Nanobody mutations against a peroxiredoxin

The target, peroxiredoxin from Nitrospinota bacterium: MSNGPTSGAQFVIFAHSGDYDRLYQVATLAVSASANGDDVRVILFFEALRRFADDDLDDTRLPASYGEEGSRIEARMKKARAHSVSDLIDTARQTGKLKLYACAAQVKFLDLSEEDLEGIVDEVISLPNFLKQTSGARTKLFI

The starting nanobody, numbered sequentially along the chain: DVQLVESGGGLVQPGGSLRLSCAASESIASFLRMAWYRQGPGEQRELVAVITSSGETFYADSVKGRFTISRDNAKNMVYLLMSNLRPEDTAVYYCNRPRNGPWGQGTQVTVSS

Structure prediction before any mutation:
């Protein structure tokens, strides 16, 4: 257990949603926390895992509740040249502080093979083991 | 959909080398990974090598130490440098964005003794 002067605490995100606004938030939090020197760990479930495995993170699929405003938000993001989710994830990875995990049960539920996950996640892990490894995290977010 | 065109295949003697190229019709910079696959006669298509957007690489055990995958995002190119080729490397080679997008025509590599 270490809280050295460089702020190296664990920052944990449980990501299950495939909605673009939530994936964007996962990615921006991962960038910010990793830039602060935190040990950033993101575990993927359900639609979040599927979208990483399918490499479709940049499909701007906003929730239906946005209605017609969703299309306008997408257009404004494109016009502003906002960083994409995939770019943000890459930025976070380049810090050396981000680790991505797939929940082992979800890998089976989604019928994903080892090949399907090669280069996508750093580890396939059971939820109990992940919770054990992250029991002391300073920050735990469900998104 | 991105279109991928493989090239650089050919006939080569055992122990020889080839460099395969994969030209993408649009930017590959945001793709989480690109991969090379191969399919030998009567076989299932198998993964050969992966390169991630951050440049990490992974290889099938059968090609480790002999093959090198690389990418040039500025040119929208992915490469596979194959060295010390063996008859069992004979296959049609494909590049692909794994689990996303269509397959190209592939490029035939034949290693003949």
């Amino acid at each position: 257990m270490s809280n050295g002067p460089t702020s190296g605490a664990q920052f944990v995100i449980f990501a299950h949603s495939g909605d673009y606004d939530r994936l964007y938030q996962v990615a921006t939090l991962a960038v910010s926390a990793s830039a602060n020197g935190d040990d950033v760990r993101v575990i993927l479930f359900f639609e979040a895992l599927r979208r990483f495995a399918d490499d479709d993170l940049d499909d701007t699929r906003l929730p239906a509740s946005y209605g017609e405003e969703g299309s306008r938000i997408e257009a404004r993001m494109k016009k502003a040249r906002a960083h994409s989710v995939s770019d943000l994830i890459d930025t976070a990875r380049q810090t050396g502080k981000l680790k991505l995990y797939a929940c082992a049960a979800q890998v089976k539920f989604l019928d994903l093979s080892e090949e399907d996950l090669e280069g996508i996640v750093d580890e396939v892990i059971s939820l109990p083991n992940f919770l054990k490894q992250t029991s002391g995290a300073r920050t735990k977010l469900f998104i | 959909d991105v279109q991928l065109v493989e090239s650089g295949g050919g006939l080569v003697q055992p122990g020889g080398s080839l460099r395969l190229s994969c030209a993408a019709s649009e930017s590959i910079a945001s793709f989480l990974r690109m991969a090379w696959y191969r399919q030998g006669p009567g076989e299932q298509r198998e993964l050969v090598a992966v390169i991630t957007s951050s440049g990490e690489t992974f290889y099938a055990d059968s090609v480790k130490g002999r093959f090198t995958i690389s990418r040039d995002n500025a040119k929208n190119m992915v490469y596979l440098l194959m060295s010390n080729l063996r008859p069992e490397d004979t296959a049609v080679y494909y590049c692909n964005r794994p689990r996303n997008g269509p397959w190209g025509q592939g490029t035939q590599v034949t290693v003949s003794s």

All structures and binding effects here are computed rather than measured, so they may be mistaken.

1. The first mutant combines Phe31His in CDR1 with Glu56Trp in CDR2. Phe31 only grazes target Asp55, while Glu56 forms a salt bridge with target Arg93 and lies near the like-charged Asp122. The mutant ranks far below the starting design, which remains the current lead. No reliable pose emerges. Losing the salt bridge may matter, but the mutations cannot be separated.

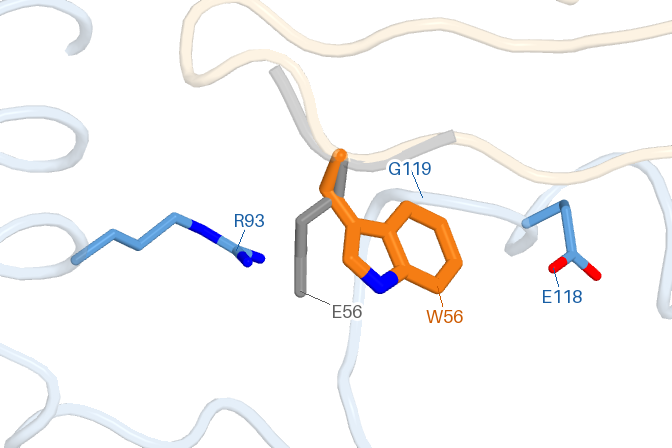
Glu56Trp overlaid on the earlier pose near target Arg93, Glu118 and Gly119, with the old side chain gray, the new one orange and target residues blue. Throughout, dashed lines are the polar contacts of just the one model drawn; only those that persist from model to model count as bonds in the text.

2. Next come Ser30Pro in CDR1 and Val50Arg in CDR2. The Ser30 backbone hydrogen-bonds to target Ser86, and Val50 rests against target Glu118. The pair is computed to be highly unfavorable, and its placement is uncertain. Proline could distort the loop, or arginine could be too bulky despite its complementary charge.

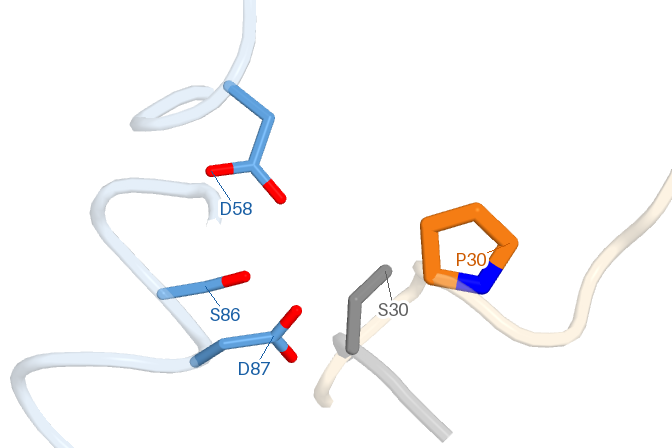
Ser30Pro with target Asp58, Ser86 and Asp87.

3. Ser30Asn revisits the residue bonded to target Ser86, alongside Arg99Gln in CDR3. Arg99 lies against target Ala53 and forms salt bridges with Asp54 and Asp116. Affinity is expected to fall sharply, and the model finds no convincing complex. Removing a positive charge from between acidic residues is a plausible cause.

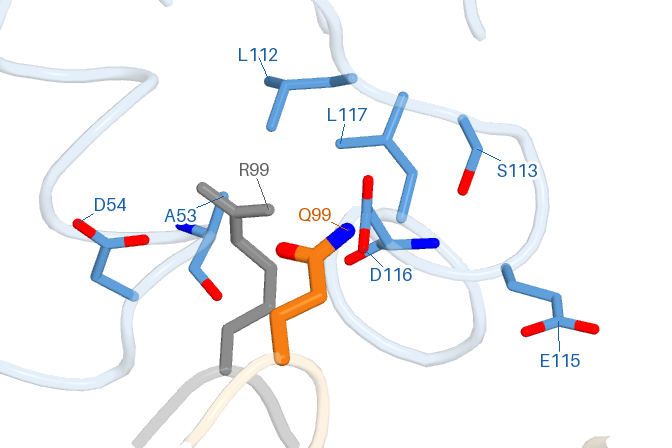
Arg99Gln overlaid on the earlier pose near target Ala53, Asp54 and Asp116.

4. Phe31Tyr alters the residue grazing target Asp55, and Arg97Lys changes a CDR3 residue that grips the same aspartate by packing, a salt bridge and a hydrogen bond to its backbone. This mutant ranks much lower, with no dependable pose. Lysine keeps the charge but may not reproduce arginine's hydrogen-bond geometry; the tyrosine could also be responsible.

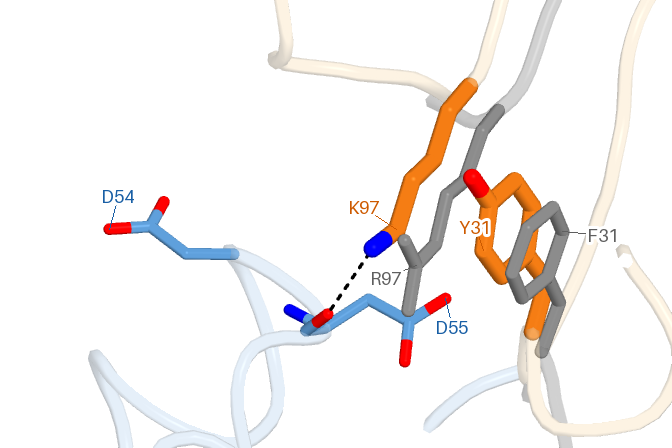
Arg97Lys and Phe31Tyr with target Asp54 and Asp55.

5. Here Leu32Phe in CDR1 accompanies Ser54Asp in CDR2. Leu32 packs against target Asp55, Leu57 and Ile120 and bonds to Asp55 through its backbone; the Ser54 backbone bonds to target Asp90. The mutant ranks lower. Phe32 keeps the backbone bond but now leans on target Arg93, Gly119 and Ile120, while the new Asp54 loses the Asp90 bond and just brushes Arg93. Hydrogen bonds from binder Ser30 and Asn100 also disappear, suggesting that the larger ring or added negative charge displaces the loops.

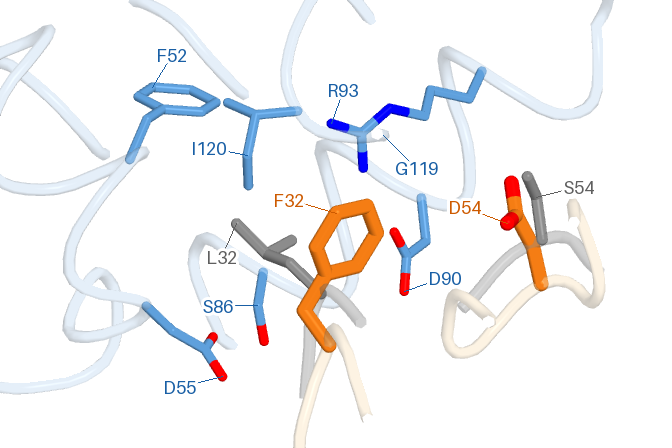
Leu32Phe and Ser54Asp with target Asp55, Asp90, Arg93, Gly119 and Ile120.

6. Leu32Ala shortens the side chain touching target Asp55, Leu57 and Ile120, and Val50Ile enlarges the one against target Glu118. Together they are expected to enhance affinity, and the mutant becomes the current lead. Ala32 retains only its packing and backbone bond with Asp55, Ile50 still meets Glu118, and binder Ser30 loses its hydrogen bond. The contacts do not explain the gain, though a small residue at 32 may let the surfaces settle together.

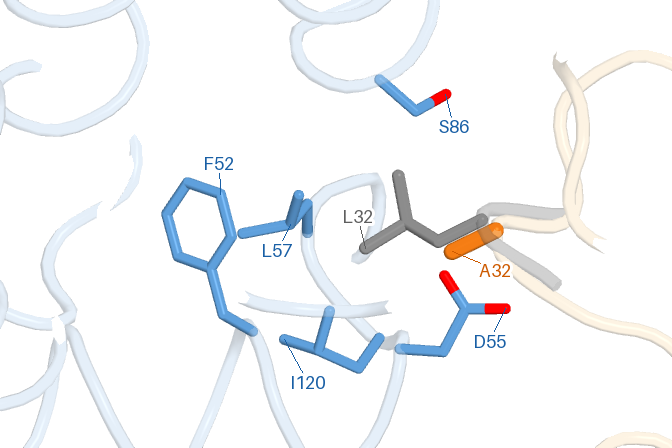
Leu32Ala with target Asp55, Leu57 and Ile120.

7. Arg99Asn, on its own, replaces the arginine that packs and forms salt bridges with target Asp54 and Asp116. It is computed to be unfavorable. Asn99 hydrogen-bonds to Asp116 and the backbone of target Ala53, but these neutral bonds apparently cannot replace a positive charge in so acidic a setting.

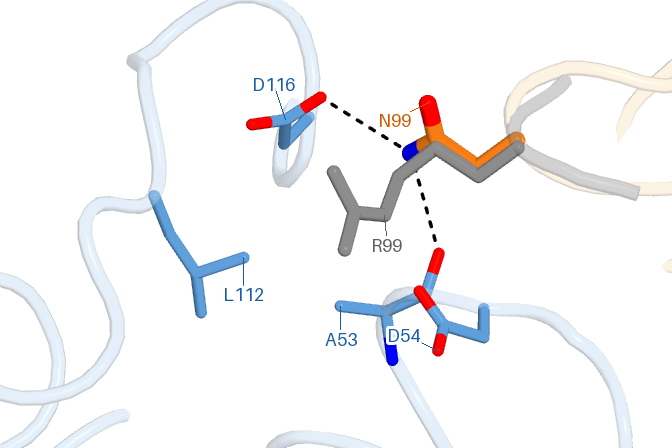
Arg99Asn with target Ala53, Asp54 and Asp116.

8. Phe58Lys changes a CDR2 ring that lies across target Glu118 and Gly119. The mutant ranks below the current lead. Lys58 still packs on Glu118 and adds a salt bridge to it, but leaves Gly119. Flat coverage of this loop seems to be worth more than an extra charge pair.

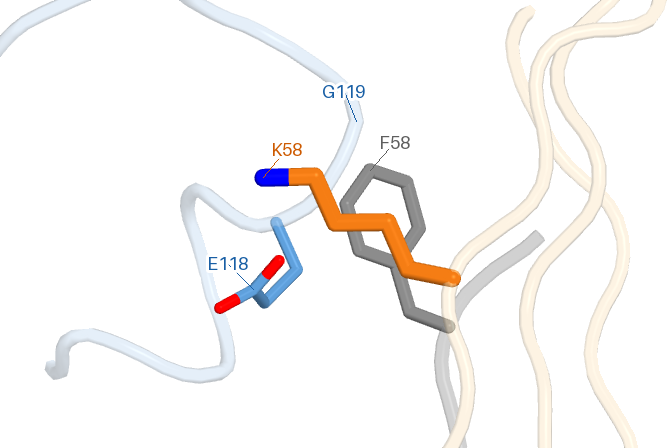
Phe58Lys with target Glu118 and Gly119.

9. Ala32Asn puts an amide where alanine packs against target Asp55 and bonds to it through the backbone. A large reduction in affinity is expected. Asn32 keeps the backbone bond and gains a hydrogen bond to target Arg93, but the packing goes, as does binder Asn100's bond to Asp55. The larger, polar side chain probably disturbs the fit around that aspartate.

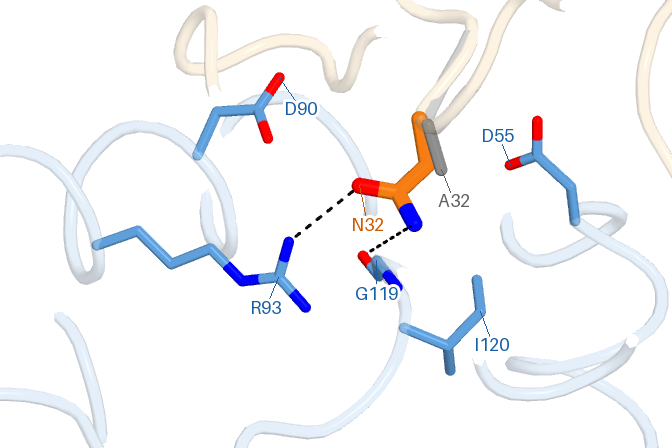
Ala32Asn with target Asp55, Asp90 and Arg93.

10. Phe31Asn and Arg33Tyr both fall in CDR1. Phe31 has only slight contact with target Asp55, whereas Arg33 hydrogen-bonds to the backbone of target Glu115, Asp116 and Glu118 and packs against Ile120. The mutant ranks far lower and cannot be placed reliably. Arg33Tyr is the likelier cause, since tyrosine cannot donate such an array of bonds.

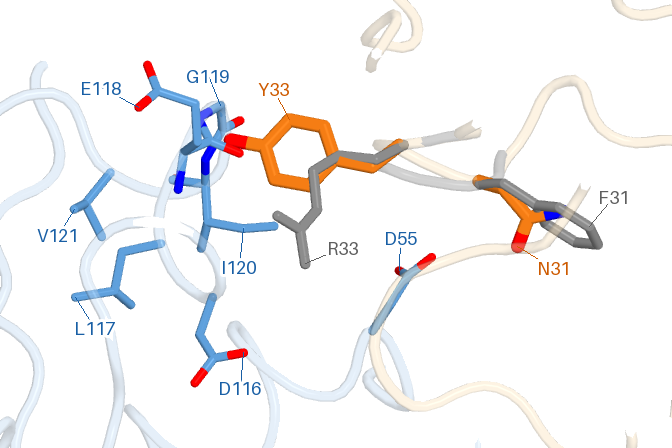
Arg33Tyr and Phe31Asn overlaid on the earlier pose near target Asp55, Asp116, Glu118 and Ile120.

11. Ala32Gln lengthens the residue against target Asp55, while Ile50Val restores valine beside target Glu118. The combination is computed to be unfavorable. Gln32 keeps the Asp55 contacts, adds hydrogen bonds to Asp55 and the backbone of target Phe52, and reaches Ile120; Val50 scarcely meets Glu118. The cost of burying an amide, or the looser packing at 50, may outweigh the new bonds.

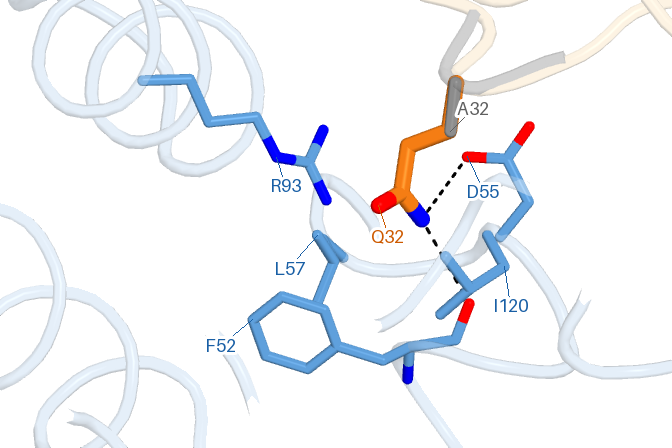
Ala32Gln with target Phe52, Asp55 and Ile120.

12. Arg33His alone changes the residue that bonds to the backbone of target Glu115, Asp116 and Glu118 and rests on Ile120. Affinity is expected to drop steeply, and no trustworthy pose remains. This isolates the importance of Arg33: histidine, shorter and mostly neutral, presumably cannot span those backbone carbonyls.

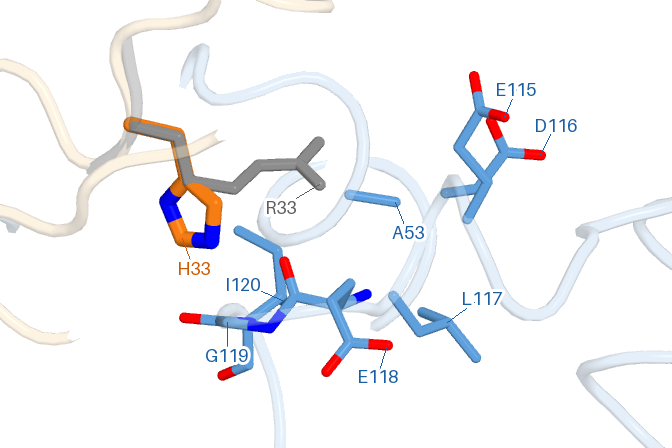
Arg33His overlaid on the earlier pose near target Glu115, Asp116, Glu118 and Ile120.

13. Phe31Trp enlarges the ring at the edge of target Asp55, and Arg99Tyr replaces the salt-bridge partner of target Asp54 and Asp116. The result ranks far lower, without a settled binding mode. This fits a need for positive charge at 99, although the tryptophan may contribute.

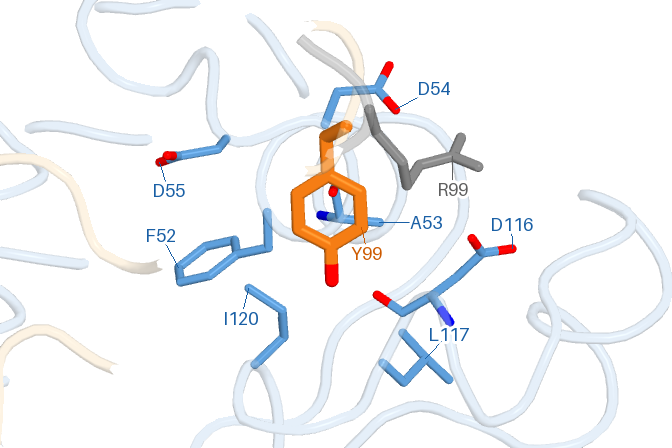
Arg99Tyr overlaid on the earlier pose near target Asp54, Asp55 and Asp116.

14. Ser30Asp and Arg97Glu both introduce acids. Ser30 now sits loosely by target Asp58, Ser86 and Asp87, and Arg97 holds target Asp55 by a salt bridge and a bond to its backbone. The pair is computed to be strongly unfavorable, leaving the pose undetermined. Each acid would face target aspartates, so repulsion is a likely reason.

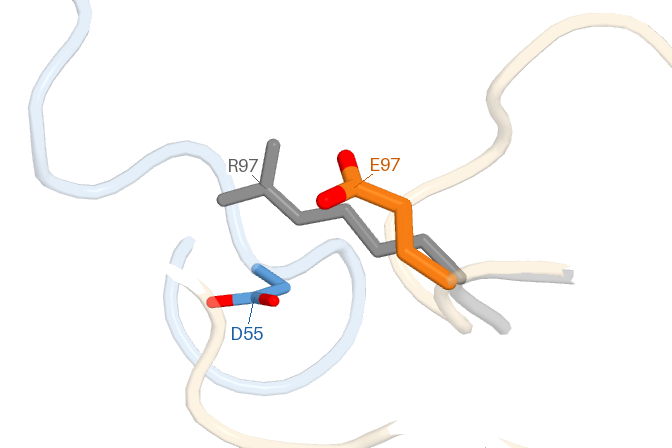
Arg97Glu with target Asp55.

15. Ala29Ser in CDR1 is paired with Asn100Arg in CDR3. Ala29 lightly touches target Asp90, and Asn100 hydrogen-bonds to the backbone of target Asp54 and Asp55. The mutant ranks higher and takes over as the current lead. Ser29 makes no lasting contact, Arg100 preserves the backbone bonds, and binder Arg99 loses its packing on Asp54. No new salt bridge appears, so general attraction to the acidic surface may be helping, though neither mutation is tested alone.

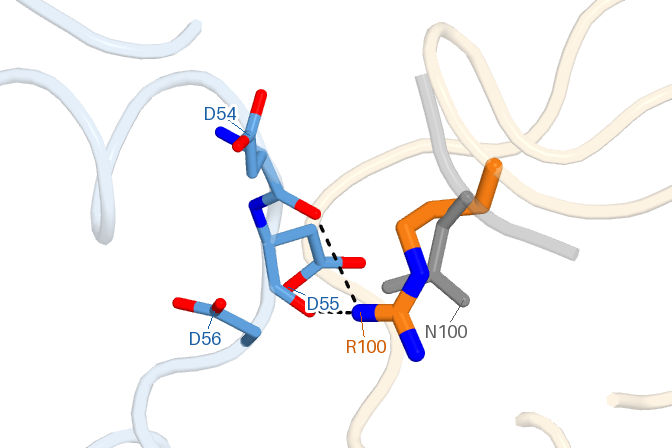
Asn100Arg with target Asp54, Asp55 and Asp56.

16. Arg33Asn and Ile50Val shorten residues facing the same target segment: Arg33 bonds to the backbone of Glu115, Asp116 and Glu118 and touches Ile120, and Ile50 packs against Glu118. The mutant is expected to reduce affinity greatly, and gives no credible pose. As with histidine and tyrosine, the loss of Arg33 probably dominates.

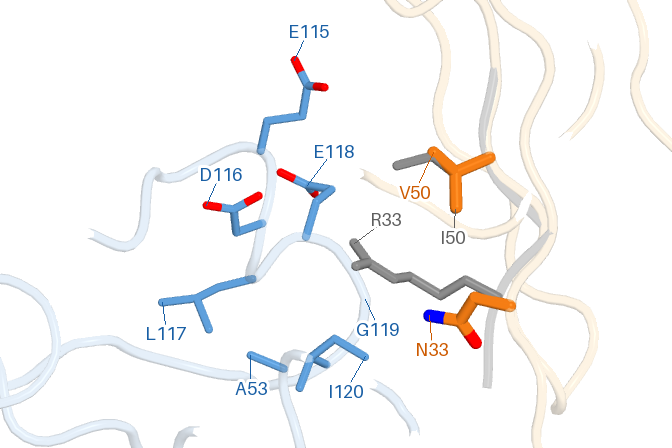
Arg33Asn and Ile50Val overlaid on the earlier pose near target Glu115, Asp116, Glu118 and Ile120.

17. Ser54Met changes a CDR2 serine that has no stable target contact in the current lead. It is computed to be favorable and is carried forward. Met54 lies against Asp90, Arg93 and Gln94 on a target helix. Its long, uncharged side chain can plausibly cover the hydrocarbon parts of these polar residues, adding contact without repulsion.

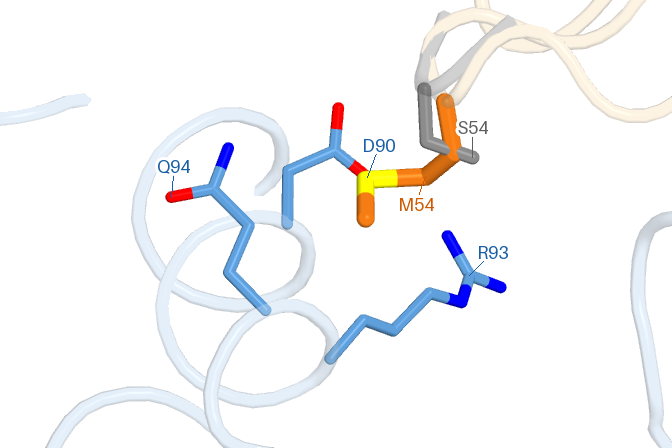
Ser54Met with target Asp90, Arg93 and Gln94.

The best design overall carries Ala29Ser, Leu32Ala, Val50Ile, Ser54Met and Asn100Arg. It ranks far higher than the start, and its interface is predicted with confidence.

Its sequence is: DVQLVESGGGLVQPGGSLRLSCAASESISSFARMAWYRQGPGEQRELVAIITSMGETFYADSVKGRFTISRDNAKNMVYLLMSNLRPEDTAVYYCNRPRRGPWGQGTQVTVSS

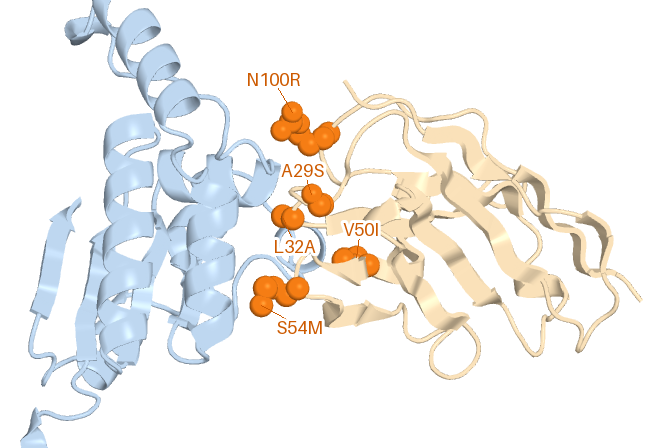
The whole final complex, with the target pale blue, the binder pale orange and side chains that differ from the start as orange spheres.

Against this largely acidic site, the predictions favor a binder anchored by arginines. Arg33 bonds to the backbone of target Glu115, Asp116 and Glu118, Arg99 bridges target Asp54 and Asp116, and Arg97 holds target Asp55. Single mutations support the first two, while the evidence for Arg97 and the neighboring Arg100 comes from paired changes.

Around these anchors, the predictions favor uncharged packing: a small alanine at 32 against target Asp55, isoleucine at 50 and phenylalanine at 58 over target Glu118, and methionine at 54 along the target helix. Binder Leu47 and Thr52 also pack on target Glu115 and Gly119, and Ser53 bonds to target Asp90, but these positions are untested.

The predictions argue against replacing the anchoring arginines, placing acids opposite target aspartates, putting amides or a bulky ring at 32, and trading the ring at 58 for a salt bridge. Changes at 30 and 31 appear only in lower-ranking pairs, so their own effects remain unknown.